Minibinder design against a Chloroflexota cupin domain-containing protein

Target sequence: MNEGPRRSSWNDLKTESLLGGTVKRRYVYGKNAMVAQIWLTKGAEVAEHVHEAEQITQVFTGALRLIFRTTGQTHDVRACEVIVIPPNVPHAAVALEDTYESDTFSPRRDDWINGTDAYLRTPKR

Starting binder sequence: SPLEEIKRILAEVEAISEYLYQGNQTEEQLQEAKKELKKLLEQAIGNETIEEKFKNYMRGLYEKVDSADLSKLLAKAINLAYSLEYAVSKAEQ

Structure prediction before any mutation:
């Protein structure tokens, strides 16, 4: 609909509280990409999920453990580190500390935009 | 009941996910899994308890099952299971 440049401030974007308040996010997106700022409290767990979007996660403070069941690997991503998660690779996350990180997605996360991101909306078991 | 139907579909989708995690399927076995997943998607889309936005999401999954490789098919099964879990959680509130 609006195809010209759109400037906005992170301060004006809505911050969503998810998973009982252990995860907070805000994001901006265009046609083909999305950038999110994400805060996780120590011990926060994001259940194993998967999406078409390639994900680049950069950790600014704290530490995030990524768990990849398909390969049996884990990667701890700490401040000033970055990880690339390929499309369609299932992954789970655990915040080892209070963590502030950014996720970049391409293509954008239409499930976030449309509210069908069920793995973030269902109480964990 | 519609809720019990969702719970049955969820259990069957979870079984497909675990099967696909094994990663050793022949092409014939993959085609069988696709047929089963499409049937479960059709049943879910027809269930009166599921919200329309999730039905639209499920239709999108359905349209891409036949062309999916193993990793994309597994992704569809995982995401369908979450949508069904949400529907169960919502109905039991």
């Amino acid at each position: 609909m609006n195809e010209g440049p759109r400037r906005s401030s992170w301060n004006d974007l809505k911050t969503e509280s998810l998973l009982g308040g252990t995860v907070k996010r805000r994001y901006v997106y265009g046609k083909n990409a999305m950038v999110a700022q994400i805060w996780l409290t120590k011990g926060a767990e994001v259940a194993e999920h998967v999406h078409e979007a390639e994900q680049i996660t950069q950790v600014f403070t704290g530490a995030l453990r990524l768990i990849f069941r398909t390969t049996g690997q884990t990667h701890d991503v700490r401040a000033c580190e970055v990880i690339v998660i390929p499309p369609n690779v299932p992954h789970a996350a655990v915040a080892l500390e209070d963590t502030y990180e950014s996720d970049t997605f391409s293509p954008r996360r239409d499930d976030w935009i449309n509210g069908t991101d069920a793995y973030l909306r269902t109480p964990k078991r | 009941s519609p809720l019990e139907e969702i719970k049955r579909i969820l259990a069957e989708v979870e079984a497909i996910s675990e099967y696909l995690y094994q990663g050793n399927q022949t092409e014939e076995q993959l085609q069988e899994a696709k047929k089963e997943l499409k049937k479960l998607l059709e049943q879910a889309i027809g269930n009166e308890t599921i919200e329309e936005k999730f039905k639209n999401y499920m239709r999108g999954l359905y349209e891409k099952v036949d062309s999916a490789d193993l990793s994309k098919l597994l992704a569809k099964a995982i995401n369908l299971a979450y949508s069904l879990e949400y529907a169960v959680s919502k109905a039991e509130q």

The site consisted mostly of target loops, around E48 to H51, R69, T70, N88, P90, G115 and T116, along with helical residues such as Y119 and R121. The 93-residue binder faced it with three helices. On helix 1, E18 formed a salt bridge with target R69, with Y21 alongside. On helix 3, K53, F54 and Y57 gathered around target T116, while helix 4 ran from target V50 to R121. All structures and effects on binding were computed, and none has been tested experimentally.

Each trial was compared with the working design, the best up to that point. Changes refer to the binder.

Trial 1 combined K72Q and A75Y on helix 4 and ranked lower. Position 72 only grazed target N88 with either side chain. The tyrosine kept alanine's contact with target V50 and reached H51, but binder E85 stopped packing against target R125. The larger ring may have shifted the helix, though its effect was not isolated.

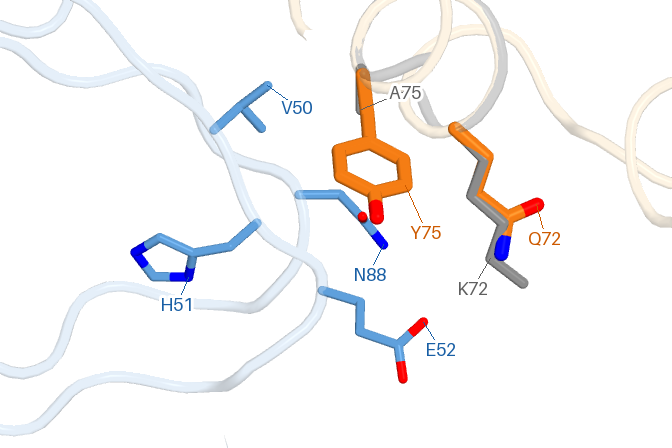
A75Y and K72Q near target V50, H51, E52 and N88, with old side chains in gray, new ones in orange and target residues in blue. Only one of the repeated predictions is pictured each time, with dashes for its possible hydrogen bonds; only those that persist from model to model count as bonds in the text.

In trial 2, F54L on helix 3 was computed to be strongly unfavorable. Phenylalanine had rested against target T116, which leucine hardly reached, and binder K53 moved its backbone hydrogen bond from target G115 to N114. Hydrophobicity alone was apparently insufficient without the ring's size and shape.

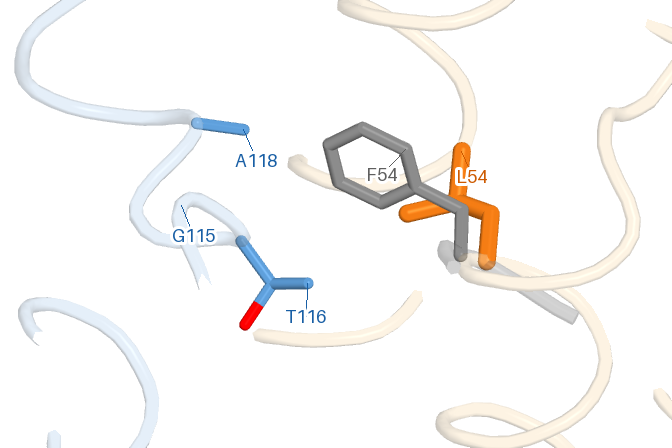
F54L beside target G115, T116 and A118.

Trial 3, Y57F on helix 3 with S71K on helix 4, ranked far lower. Y57 had lain against target T116, and S71 had brushed N88. The variant could not be placed reliably on the target, leaving no contacts to explain the result.

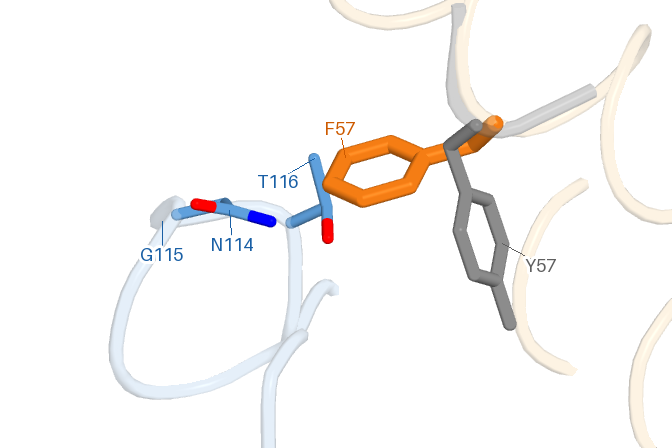
Y57F near target N114, G115 and T116, with the variant superimposed on the earlier design's pose.

N79K on helix 4, in trial 4, was expected to enhance affinity and entered the working design. Asparagine's hydrogen bond to the target V50 backbone gave way to packing by lysine, whose long aliphatic stem plausibly suited the valine. Binder Y82 shifted from target E48 toward H49 and A118, and binder S71 gained a hydrogen bond to the N88 backbone.

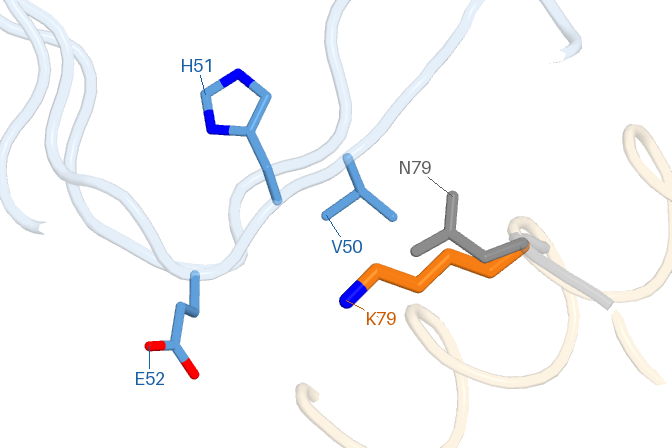
N79K beside target V50, H51 and E52.

Trial 5 paired Y57F with Y82N and ranked higher, so both were carried forward. F57 still packed against target T116 without the hydroxyl. On helix 4, N82 gave up tyrosine's contacts with target H49 and A118, kept Y119 and hydrogen-bonded to the E48 backbone, while binder I78 picked up H49. A small amide may have fitted this loop better, but the credit could not be divided between the changes.

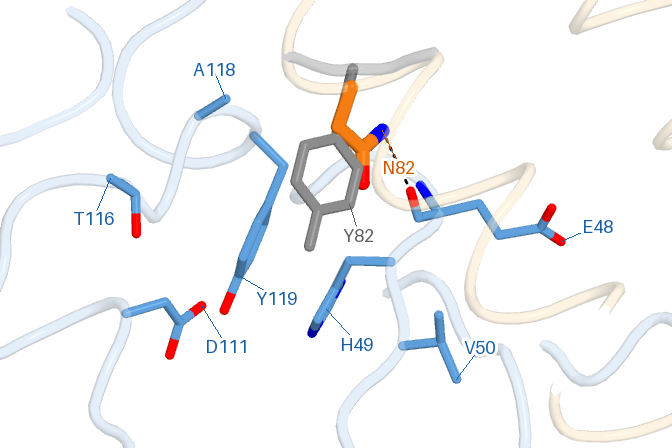
Y82N among target E48, H49, V50, D111, T116, A118 and Y119.

For trial 6, Y21H with K53P was expected to reduce affinity sharply. Histidine kept tyrosine's contacts with target E48 and R69 but lost T70. Proline lost lysine's hydrogen bond to the target G115 backbone and most of its contact with T116, and it may also have distorted helix 3.

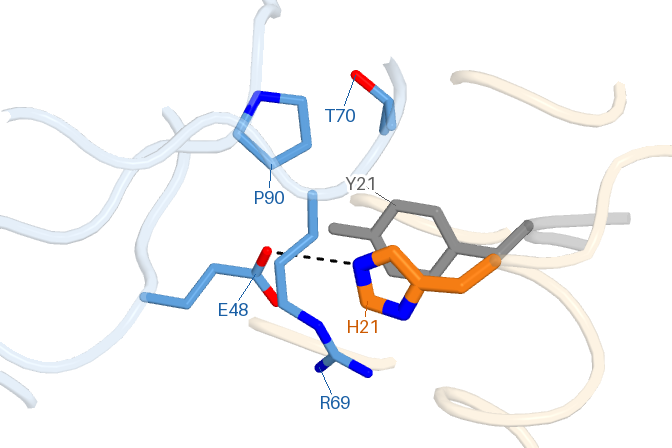
Y21H near target E48, R69, T70 and P90.

E18W and F54L together ranked much lower in trial 7, with no dependable binding pose. Tryptophan removed the charge that had paired with target R69, and leucine replaced a ring that by then touched both T116 and A118. Since F54L had already fared badly alone, little could be concluded about E18W.

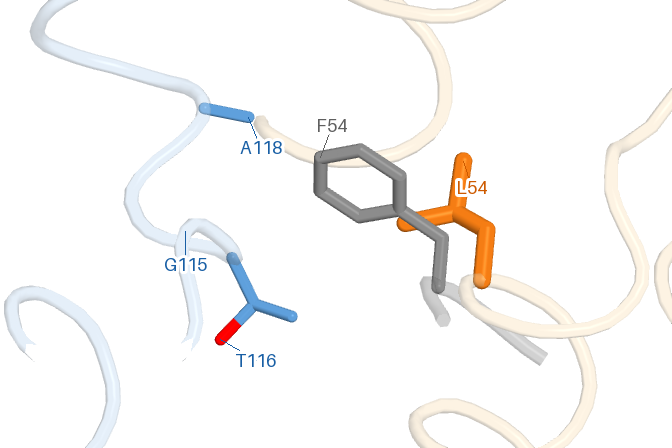
F54L beside target G115, T116 and A118.

Trial 8 introduced E18P and K64E, a pair computed to be highly unfavorable. Position 64 on helix 3 had no lasting target contact before or after. Proline abolished the salt bridge to target R69 and probably strained helix 1, making it the likelier cause.

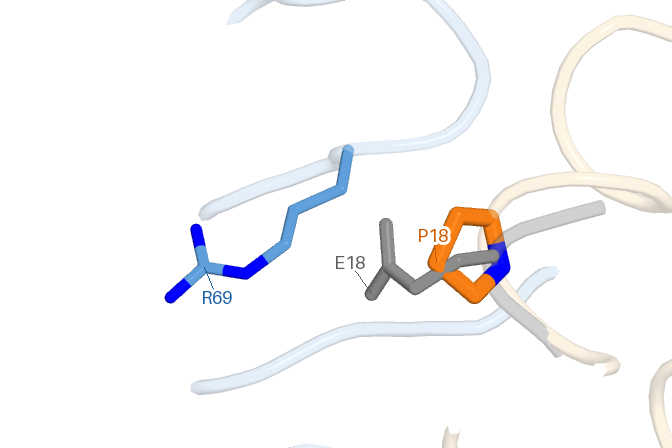
E18P opposite target R69.

In trial 9, E18D with K64V also ranked far lower, and its placement on the target was uncertain. Aspartate retained the charge but may have been too short to reach target R69. Valine, a weak helix former, could also have contributed from outside the interface.

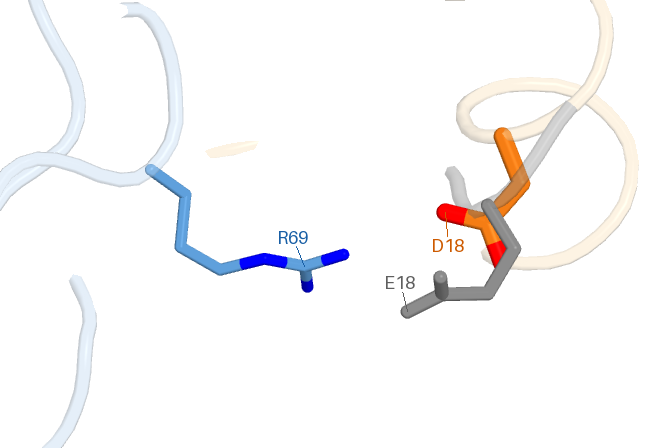
E18D opposite target R69, with the variant overlaid on the earlier design's pose.

S83A and Y86I on helix 4 were expected to reduce affinity substantially in trial 10. Position 83 still only skimmed target A118, and isoleucine retained tyrosine's contacts with A118 and R121. However, binder K53 lost its packing on target T116, and F54 its packing on A118, suggesting that the tyrosine had helped seat helix 3.

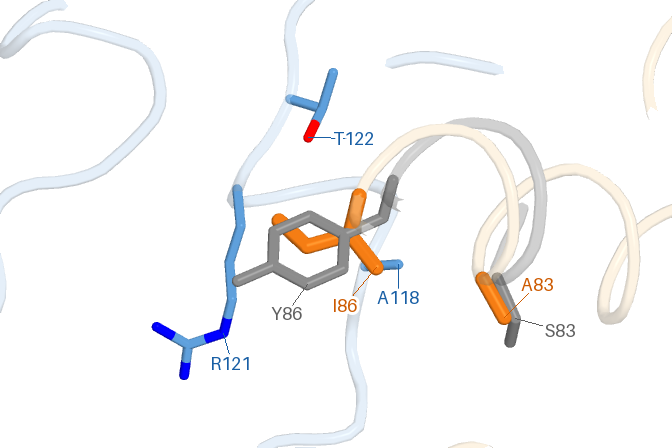
Y86I and S83A near target A118, R121 and T122.

Trial 11, A75P with Y86L, ranked far below the working design and yielded no trustworthy pose. Proline within helix 4 could have disrupted the stretch facing target V50, while leucine removed the ring beside A118 and R121. Either might have been responsible.

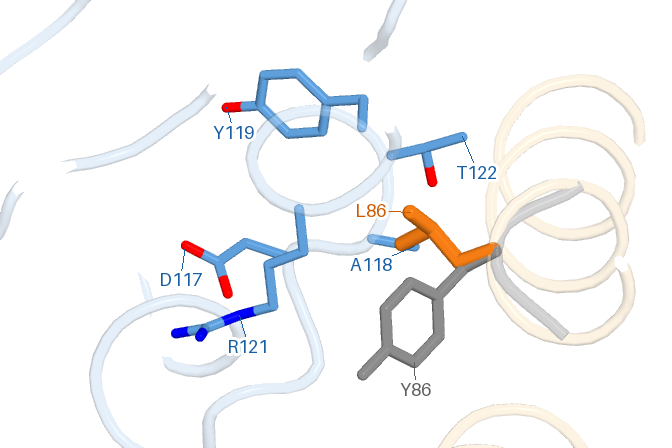
Y86L near target D117, A118, Y119, R121 and T122, with the variant placed on the earlier design's pose.

A91G, alone in trial 12, was computed to be strongly unfavorable. Neither residue made a stable target contact, so the contacts offered no explanation. Glycine's flexibility may have loosened the end of helix 4.

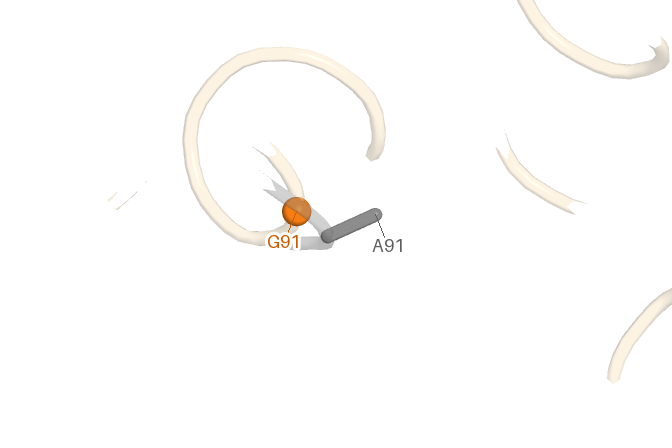
A91G, with the old binder superimposed on the new pose and no target residue close enough to draw.

Trial 13 made E18Q and Y21N on helix 1 and ranked much lower, without a reliable pose. Glutamine lacked the charge that had complemented target R69, and asparagine lacked the ring that had covered R69 and T70. Together they probably weakened this edge of the interface.

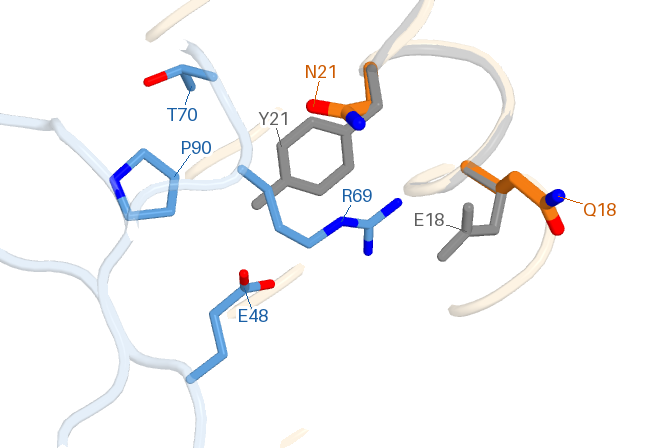
Y21N and E18Q near target E48, R69, T70 and P90, with the variant overlaid on the earlier design's pose.

In trial 14, P2D on helix 1 and K76I on helix 4 were computed to be favorable, and both were kept. Neither position engaged the target before or after, although binder I78 gained packing against target E48. The benefit may have been indirect, since aspartate often stabilizes the start of a helix, but the contacts did not establish a cause.

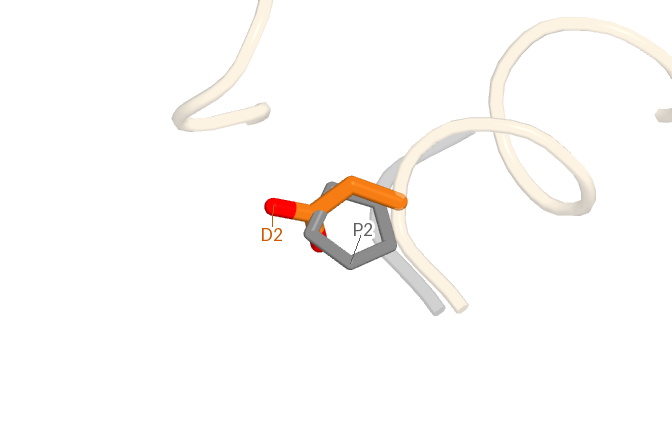
P2D, with no target residue near enough to draw.

S71K alone, in trial 15, ranked about level with the working design and was not adopted. Serine had only grazed target N88, whereas lysine packed against it and hydrogen-bonded to the P87 backbone. The cost of ordering a flexible side chain may have offset these contacts. Both changes from trial 3 had now been tolerated in later designs, leaving that result unexplained.

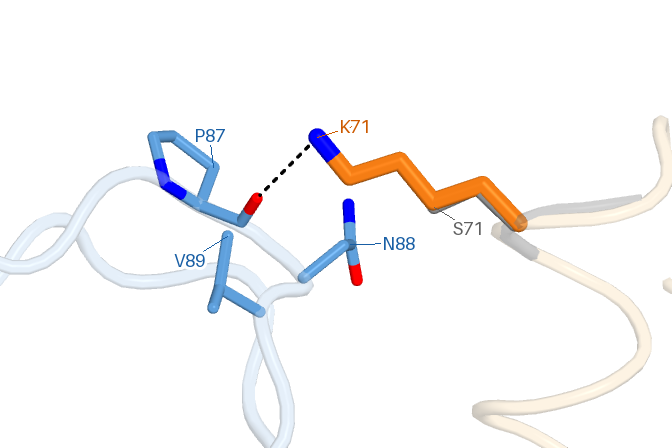
S71K beside target P87, N88 and V89.

Trial 16 tested Y86E, which was expected to reduce affinity greatly. Glutamate still touched target A118 and R121 but formed no salt bridge with the arginine, and binder F54 lost A118, as in trial 10. This suggested that a broad aromatic surface suited the position better than an opposite charge.

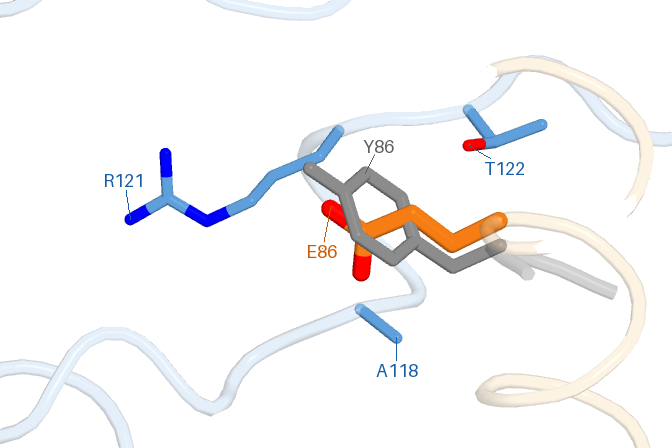
Y86E near target A118, R121 and T122.

The best design came from trial 14 and carried P2D, Y57F, K76I, N79K and Y82N. It ranked far higher than the start and had a confidently predicted interface.

Final binder sequence: SDLEEIKRILAEVEAISEYLYQGNQTEEQLQEAKKELKKLLEQAIGNETIEEKFKNFMRGLYEKVDSADLSKLLAIAIKLANSLEYAVSKAEQ

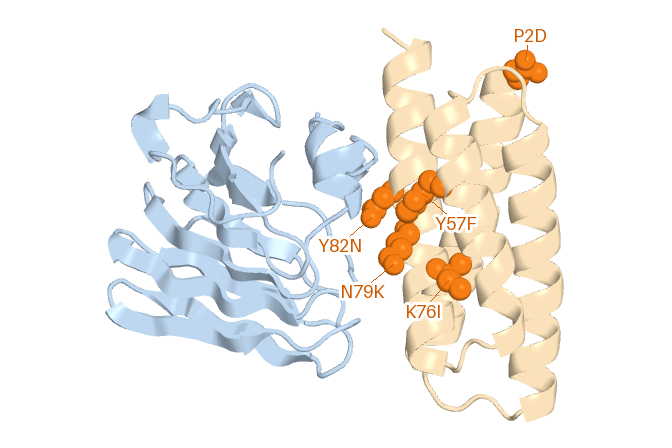
The final complex, with the target in pale blue, the binder in pale orange and side chains that differ from the start as orange spheres.

Overall, the predictions favored aromatic binder residues against the target's T116 to R121 stretch, most clearly F54 and Y86, where single substitutions were costly. F57 and K53 completed the contact with target T116, and K53 also bonded to the G115 backbone. Around target E48 to V50, the favored arrangement was a small A75, a hydrophobic I78, the long stem of K79 and the backbone-binding amide of N82, with only K79 supported by a single change. At target R69 and T70, the predictions favored keeping the long acidic E18 and aromatic Y21, although these were only ever changed in pairs with another substitution. They argued against leucine at 54, the non-aromatic residues tried at 86, glycine at 91 and, less directly, proline within the helices. Extra contacts at positions 71 and 75 came with no computed gain.